The binder covers a mostly β-strand surface where three phenylalanines and a methionine lie among arginines, lysines and polar loops. This surface belongs to the target, a cold-shock domain (CSD)-containing protein from Chloroflexota.

Target sequence: MPKGTIRRLMERGFGFIKTEEEKDFFFHRNDLEGVEFASLNEGQEVEFEKGQGQDGRPKAVKVRLTETQADDDSGDNGGDDGG

Starting design, a 94-residue minibinder: PPPPTVEAVVDGLVITVTIIIPDVSQVSLGLKAIVKFMRRIRKEHPDVNSAIFLDGPNIIDIPVLLKDPKRVEKIRKLLKRGLRILLRRVLLNN

The predicted pose of the binder on its target:
Amino acid sequence: MPKGTIRRLMERGFGFIKTEEEKDFFFHRNDLEGVEFASLNEGQEVEFEKGQGQDGRPKAVKVRLTETQADDDSGDNGGDDGG
Amino acid sequence: PPPPTVEAVVDGLVITVTIIIPDVSQVSLGLKAIVKFMRRIRKEHPDVNSAIFLDGPNIIDIPVLLKDPKRVEKIRKLLKRGLRILLRRVLLNN
């Protein structure tokens, strides 16, 4: 699973994910899974899938918080998406 | 038939261009023109990182990320003016 860290969140509902690749991946709030855009914070770790944008460039889709990074988070995620 | 609108808003190193094409039947044609325009911009300005998102049936959002804050206003003007001229030519030109 591609993983990254949210570098930027914009009020119109876009975000940027920093990865090991040179350029950040863009995502839209409609491409989120199991999390609301308003609840995201910069610096959070996310997993995503690489999708194709309108111009054929890669973007992030099916973006979700990385639950495997919740070792110190006390394990109360508030959702039913355990996996 | 109302013309397309182009707005370009800055937040730090990010420019968000928002395009409204009131006639939904023209969205595909407008999107093709926007894609070609943005490809040219990226060629001429290799430091530009951008995406194109559809937000509803007739709204196109183009977030643009730059590295140099001194270039932001120049690129904002280029995008706003260029896309407005392009889309009026493509969508309103007979």

All structures here are computer models, and every effect on binding is predicted from them rather than measured. Each trial makes one or more replacements in the best binder so far, the running best, and is compared with it.

## Trial 1: Strands 3 and 4

Problem: What does L54->R/D55->T/P63->A do to the starting design?

Solution: It is predicted to diminish binding and is dropped. Binder position 54 loses its packing on target Q54, T55 trades a salt bridge with target R12 for contact with target F14 and H28, and A63 keeps target F26 but loses F14. Any of these losses could contribute.

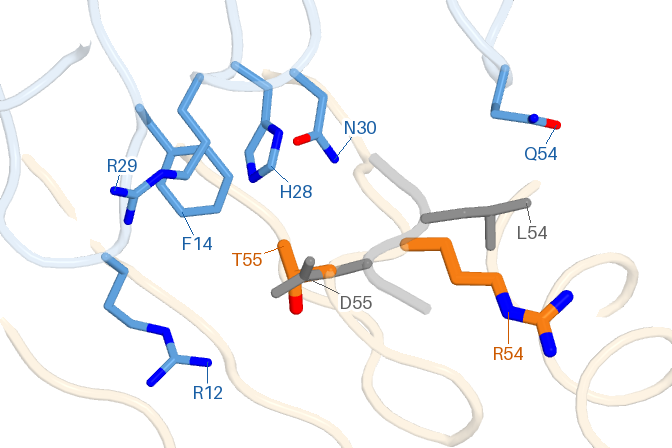
D55->T and L54->R, with old side chains in gray, new ones in orange, and target residues including R12, F14, H28 and Q54 in blue. Throughout, dashed lines are the polar contacts of just the one model drawn; the discussion ignores those that don't recur across predictions.

## Trial 2: Adding a ring, removing another

Problem: How does L31->F/P63->G fare?

Solution: The pair is predicted to boost binding and becomes the running best. Binder F31 rests on target Q54 as leucine did, while G63 only grazes target F14 and F26. Elsewhere, binder D55 gains a salt bridge with target R29, and binder I52 leaves target Q54. Neither replacement can be credited alone.

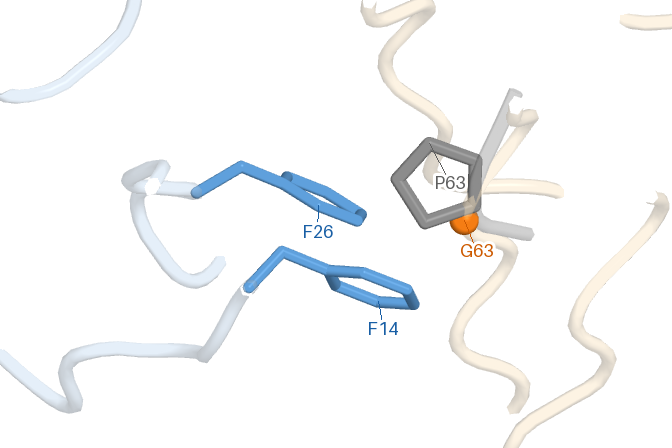
P63->G beside target F14 and F26.

## Trial 3: The loop before strand 3

Problem: What follows from P46->A/V48->D?

Solution: Predicted binding diminishes sharply, so both are discarded. The original residues merely brush target K23; afterward, binder A46 has no stable contact and D48 brushes target R57. Such faint contacts do not explain the loss, which may instead involve the loop's shape.

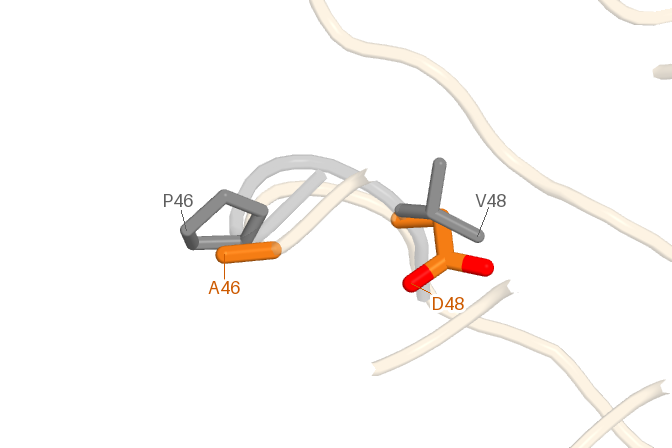
P46->A and V48->D, with no target residue near enough to show.

## Trial 4: Helix 1 and strand 3

Problem: How does binding respond to F31->T/A51->R/L54->F?

Solution: It is predicted to diminish, and the running best stands. Binder T31 loses target Q54, and position 54 stays marginal. Binder R51 hydrogen-bonds to the backbone of target P58 but brings its positive charge close to target R57. Repulsion and lost packing may outweigh the new bond.

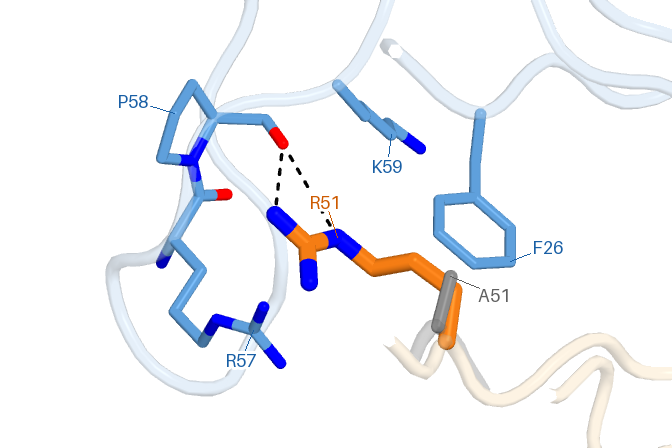
A51->R among target F26, R57, P58 and K59.

## Trial 5: Three small polar residues

Problem: What is the effect of R42->S/F53->N/V64->T?

Solution: The set is predicted to diminish binding greatly and is left behind. Binder F53, in strand 3, lies against target F14, F26, F27 and H28. Asparagine keeps only F26 and H28, adding a hydrogen bond to target K59. The lost aromatic packing plausibly outweighs any relief from removing binder R42's charge near target R57. Binder position 64 makes little contact either way.

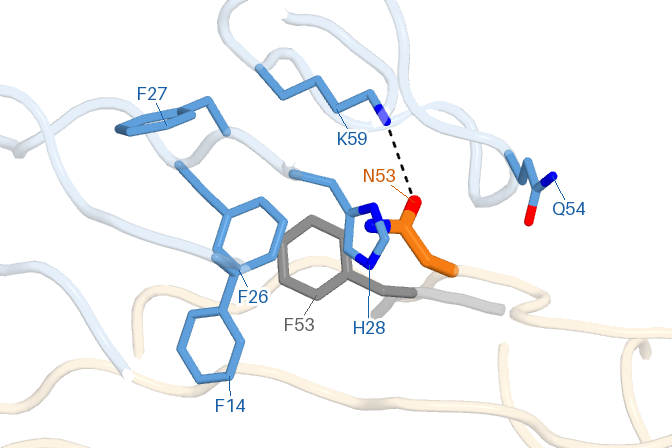
F53->N with target F14, F26, F27, H28 and K59.

## Trial 6: Charges on the strands

Problem: What happens with F53->E/V64->R?

Solution: Modelled binding diminishes steeply, and the pair is rejected. Binder E53 forms a salt bridge with target K59 but gives up target F14 and F27, while R64 only skims target F16. Binder N49 also loses its packing on target K23 and F26. A charge pair seems a poor substitute for a ring on this aromatic patch.

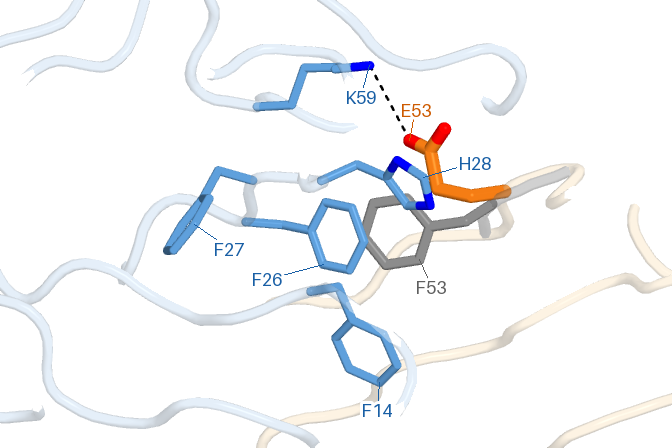
F53->E facing target F14, F26, F27, H28 and K59.

## Trial 7: Redistributing bulk

Problem: Where does F31->T/V48->Y/A51->I lead?

Solution: These replacements are predicted to diminish binding severely and are not kept. Beforehand, binder F31 meets target Q54 and binder A51 meets target F26. Afterward the binder cannot be placed reliably, so there are no new contacts to interpret.

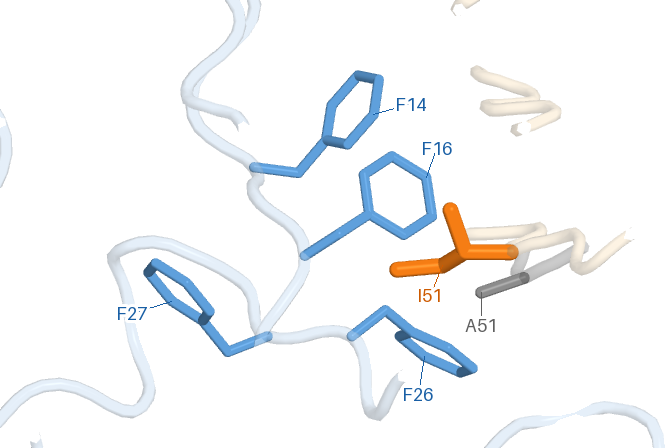
A51->I shown with target F14, F16, F26 and F27.

## Trial 8: An acid in helix 1

Problem: Does S28->D alone make a difference?

Solution: It is predicted to boost binding and is carried forward. Neither side chain holds a lasting contact with the target, so contacts do not explain the gain. Longer-range attraction to the target's basic residues is one possibility, and a steadier helix is another.

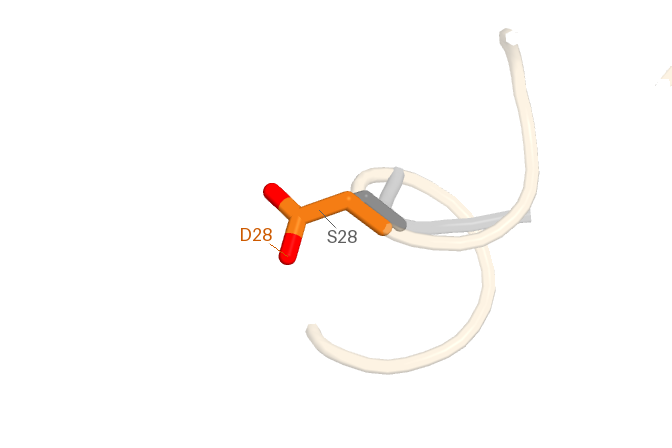
S28->D, with no target residue within drawing distance.

## Trial 9: Two strands and helix 2

Problem: How does T18->I/I59->V/P69->E compare?

Solution: A boost in binding is predicted, and all three join the running best. Binder I18 settles against target R12, which threonine only grazed; arginine's hydrocarbon stem can accommodate such a nonpolar neighbor. Binder T16 loses its own packing on that arginine, V59 stays at its fringe, and position 69 remains off the interface. The source of the gain is not isolated.

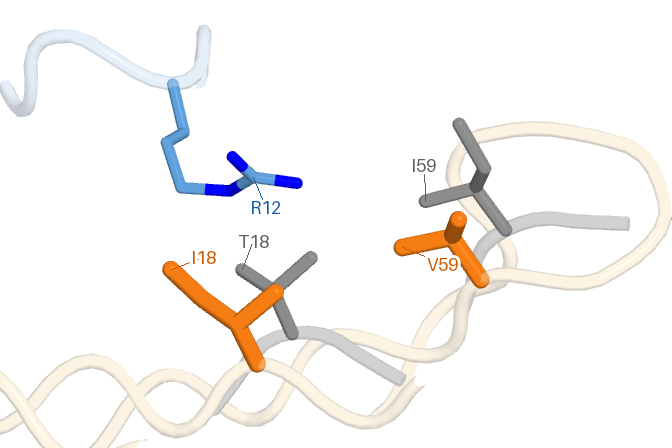
T18->I and I59->V near target R12.

## Trial 10: An alanine and two tyrosines

Problem: What comes of V14->A/D55->Y/L65->Y?

Solution: Binding is predicted to diminish greatly, so the set is dropped. Binder V14 spans target R8, M10 and F16, whereas alanine reaches only M10. Binder Y55 exchanges salt bridges with target R12 and R29 for packing on H28. Binder Y65 keeps target F16 and gains R7 and R8 but loses D24. Thinner packing at binder position 14 is one plausible cause.

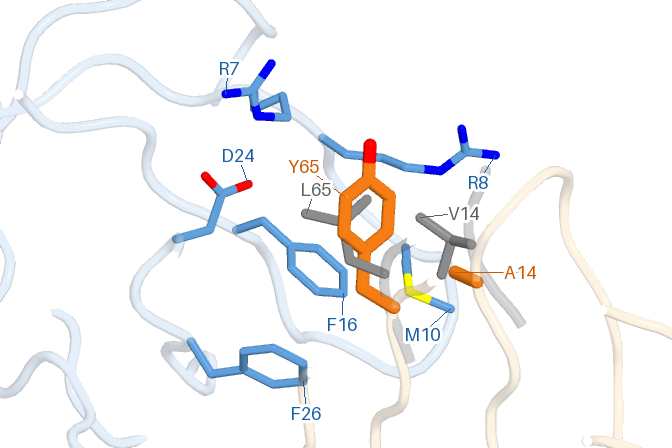
V14->A and L65->Y with target R7, R8, M10, F16 and D24.

## Trial 11: Related side chains

Problem: How is binding affected by D11->E/F31->Y/F53->H?

Solution: It is predicted to diminish sharply, leaving the running best in place. Binder E11 loses the salt bridge to target R8 and approaches the like-charged target E11, while binder Y31 still meets target Q54. Binder H53 hydrogen-bonds to target H28 but loses target F14, as asparagine and glutamate did, suggesting that this packing matters.

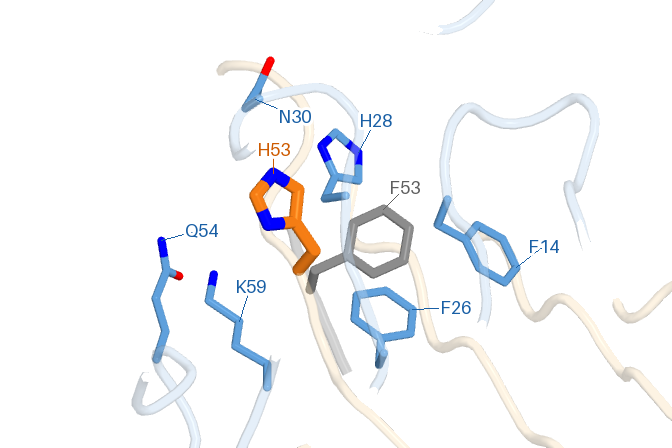
F53->H beside target F14, F26, H28 and K59.

## Trial 12: A lysine and two amides

Problem: What does G12->K/A51->Q/D55->N bring?

Solution: The combination is predicted to boost binding and becomes the running best. Binder K12 lies along target R8, which glycine hardly reached. Binder Q51 keeps alanine's contact with target F26 and adds hydrogen bonds to target D55 and the backbone of target R57, partners that suit an amide donor. Binder N55 swaps its salt bridges for a hydrogen bond to the backbone of target R12, and binder L54 gains a backbone hydrogen bond to target Q54. The added bonds may together secure this edge of the interface.

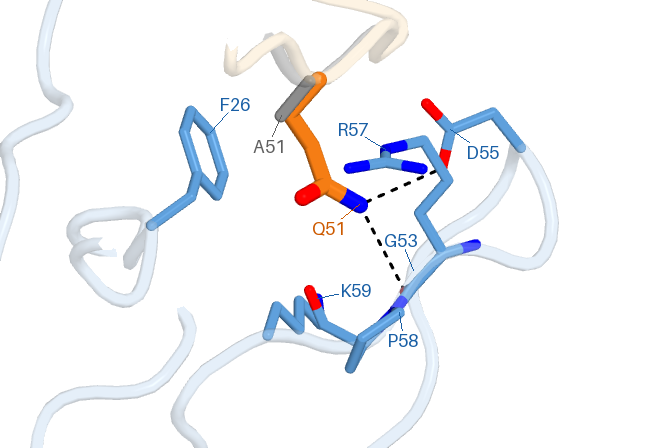
A51->Q among target F26, G53, D55 and R57.

## Trial 13: Revisiting positions 18 and 59

Problem: What if I18->T/V59->I restores two starting residues?

Solution: Predicted binding is essentially unchanged, and the running best stays. Binder T18 loosens the contact with target R12, I59 remains peripheral, and N55 gains a hydrogen bond to target H28. Packing from position 18 thus looks dispensable here. P69->E may have mattered in trial 9, but it is not tested alone.

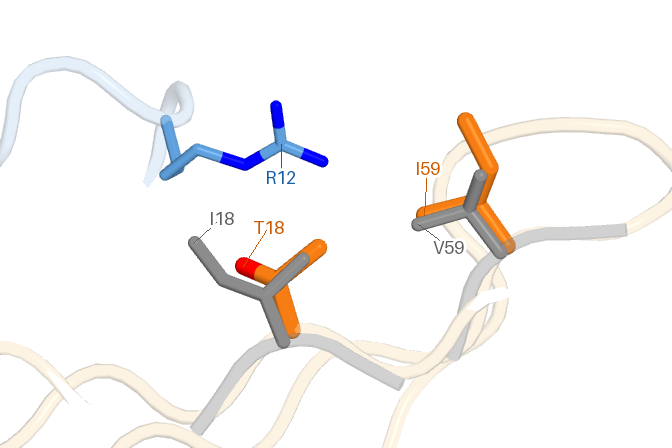
I18->T and V59->I next to target R12.

## Trial 14: Strand, helix and loop

Problem: How does the design respond to I18->Y/V35->N/K67->F?

Solution: Binding is predicted to hold about level, and the set is not adopted. Binder Y18 still leans on target R12, and N35 keeps its packing on target D55 while adding a hydrogen bond to that residue's backbone. Binder F67 forfeits a salt bridge with target E22. The gain and loss may cancel, or both may be small.

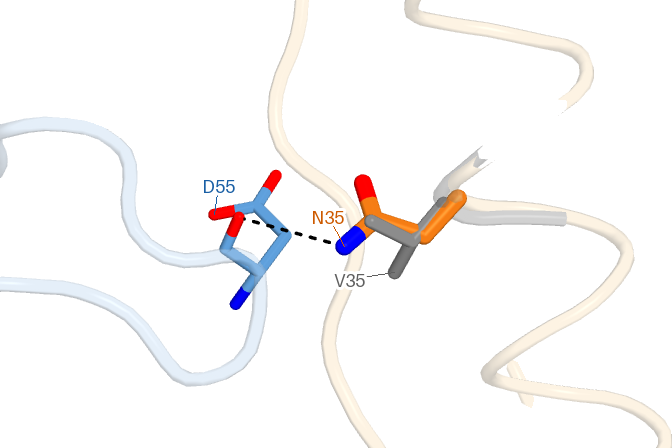
V35->N beside target D55.

## Trial 15: Two glutamates and a threonine

Problem: What results from D11->E/V14->T/Q51->E?

Solution: They are predicted to diminish binding and are set aside. Binder E11 keeps the salt bridge with target R8 this time, but T14 retains only target M10, losing R8, F14 and F16. Binder E51 bonds to the backbone of target Q54 instead of to target D55 and R57, probably because a carboxylate cannot donate hydrogen bonds. New salt bridges from binder R39 and R42 to target D55 apparently fail to compensate.

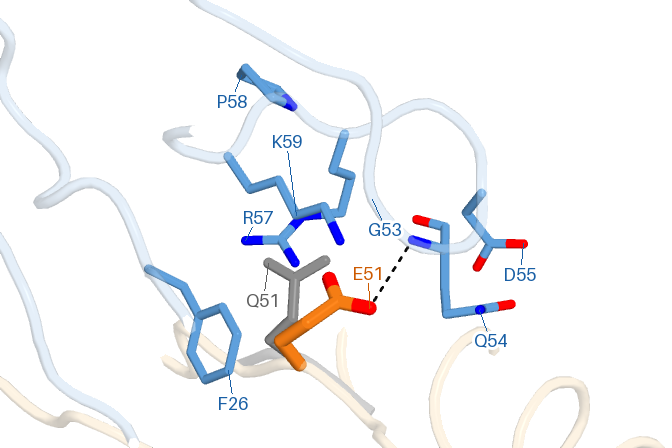
Q51->E with target F26, G53, Q54, D55 and R57.

## Trial 16: Valine in strand 3

Problem: What does Q51->V do by itself?

Solution: It is predicted to diminish binding, so glutamine stays. Valine still touches target F26 but cannot make the hydrogen bonds to target D55 and R57, and binder V14 loses contact with target F14. This lone replacement supports a role for glutamine's reach and amide group.

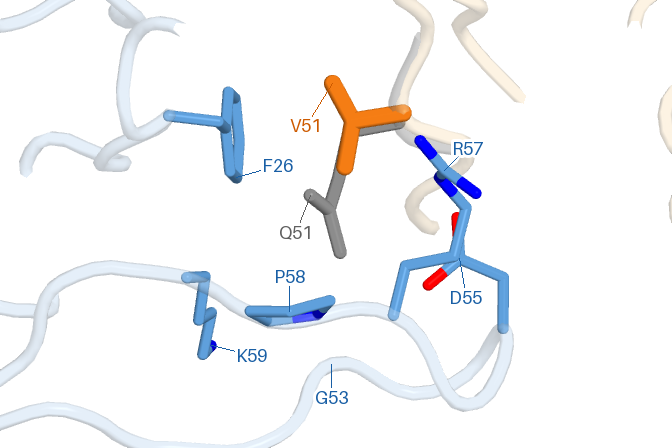
Q51->V near target F26, D55 and R57.

## What this target wants

The overall best is the design from trial 12, carrying G12->K/T18->I/S28->D/L31->F/A51->Q/D55->N/I59->V/P63->G/P69->E. Together these are predicted to boost binding greatly over the start, with a confidently modelled interface.

Final sequence: PPPPTVEAVVDKLVITVIIIIPDVSQVDLGFKAIVKFMRRIRKEHPDVNSQIFLNGPNVIDIGVLLKDEKRVEKIRKLLKRGLRILLRRVLLNN

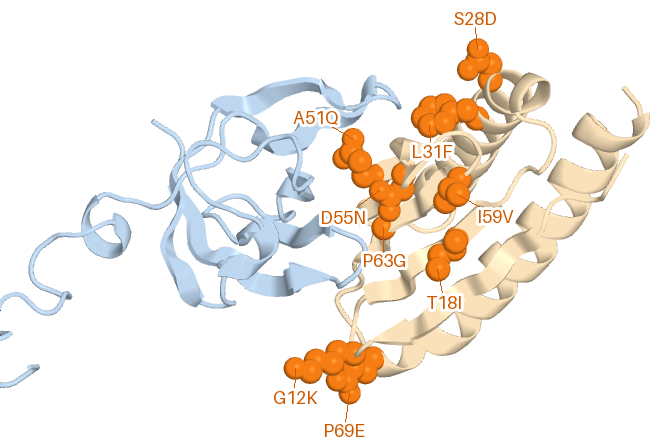
The whole final complex, with the target in pale blue, the binder in pale orange and side chains that differ from the start as orange spheres.

The predictions favor nonpolar cover for the target's aromatic face: binder F53 against target F14, F26 and H28, binder V14 against target M10, F14 and F16, and binder L65 against target F16. Beside it, they favor glutamine at binder position 51, which both packs and hydrogen-bonds, while binder F31 and the backbone of strand 3 hold the target's Q54 and D55 loop. At the rim, binder D11 and D61 pair with target R8 and R12. Aspartate at binder position 28 is favored even without direct contact, and position 18 appears tolerant.

The predictions argue against polar substitutes for binder F53, alanine or threonine at 14, threonine at 31, charged or β-branched residues at 51, and aspartate or tyrosine at 48. Apart from valine at 51, these cautions come from combined replacements, so the part played by each is an inference.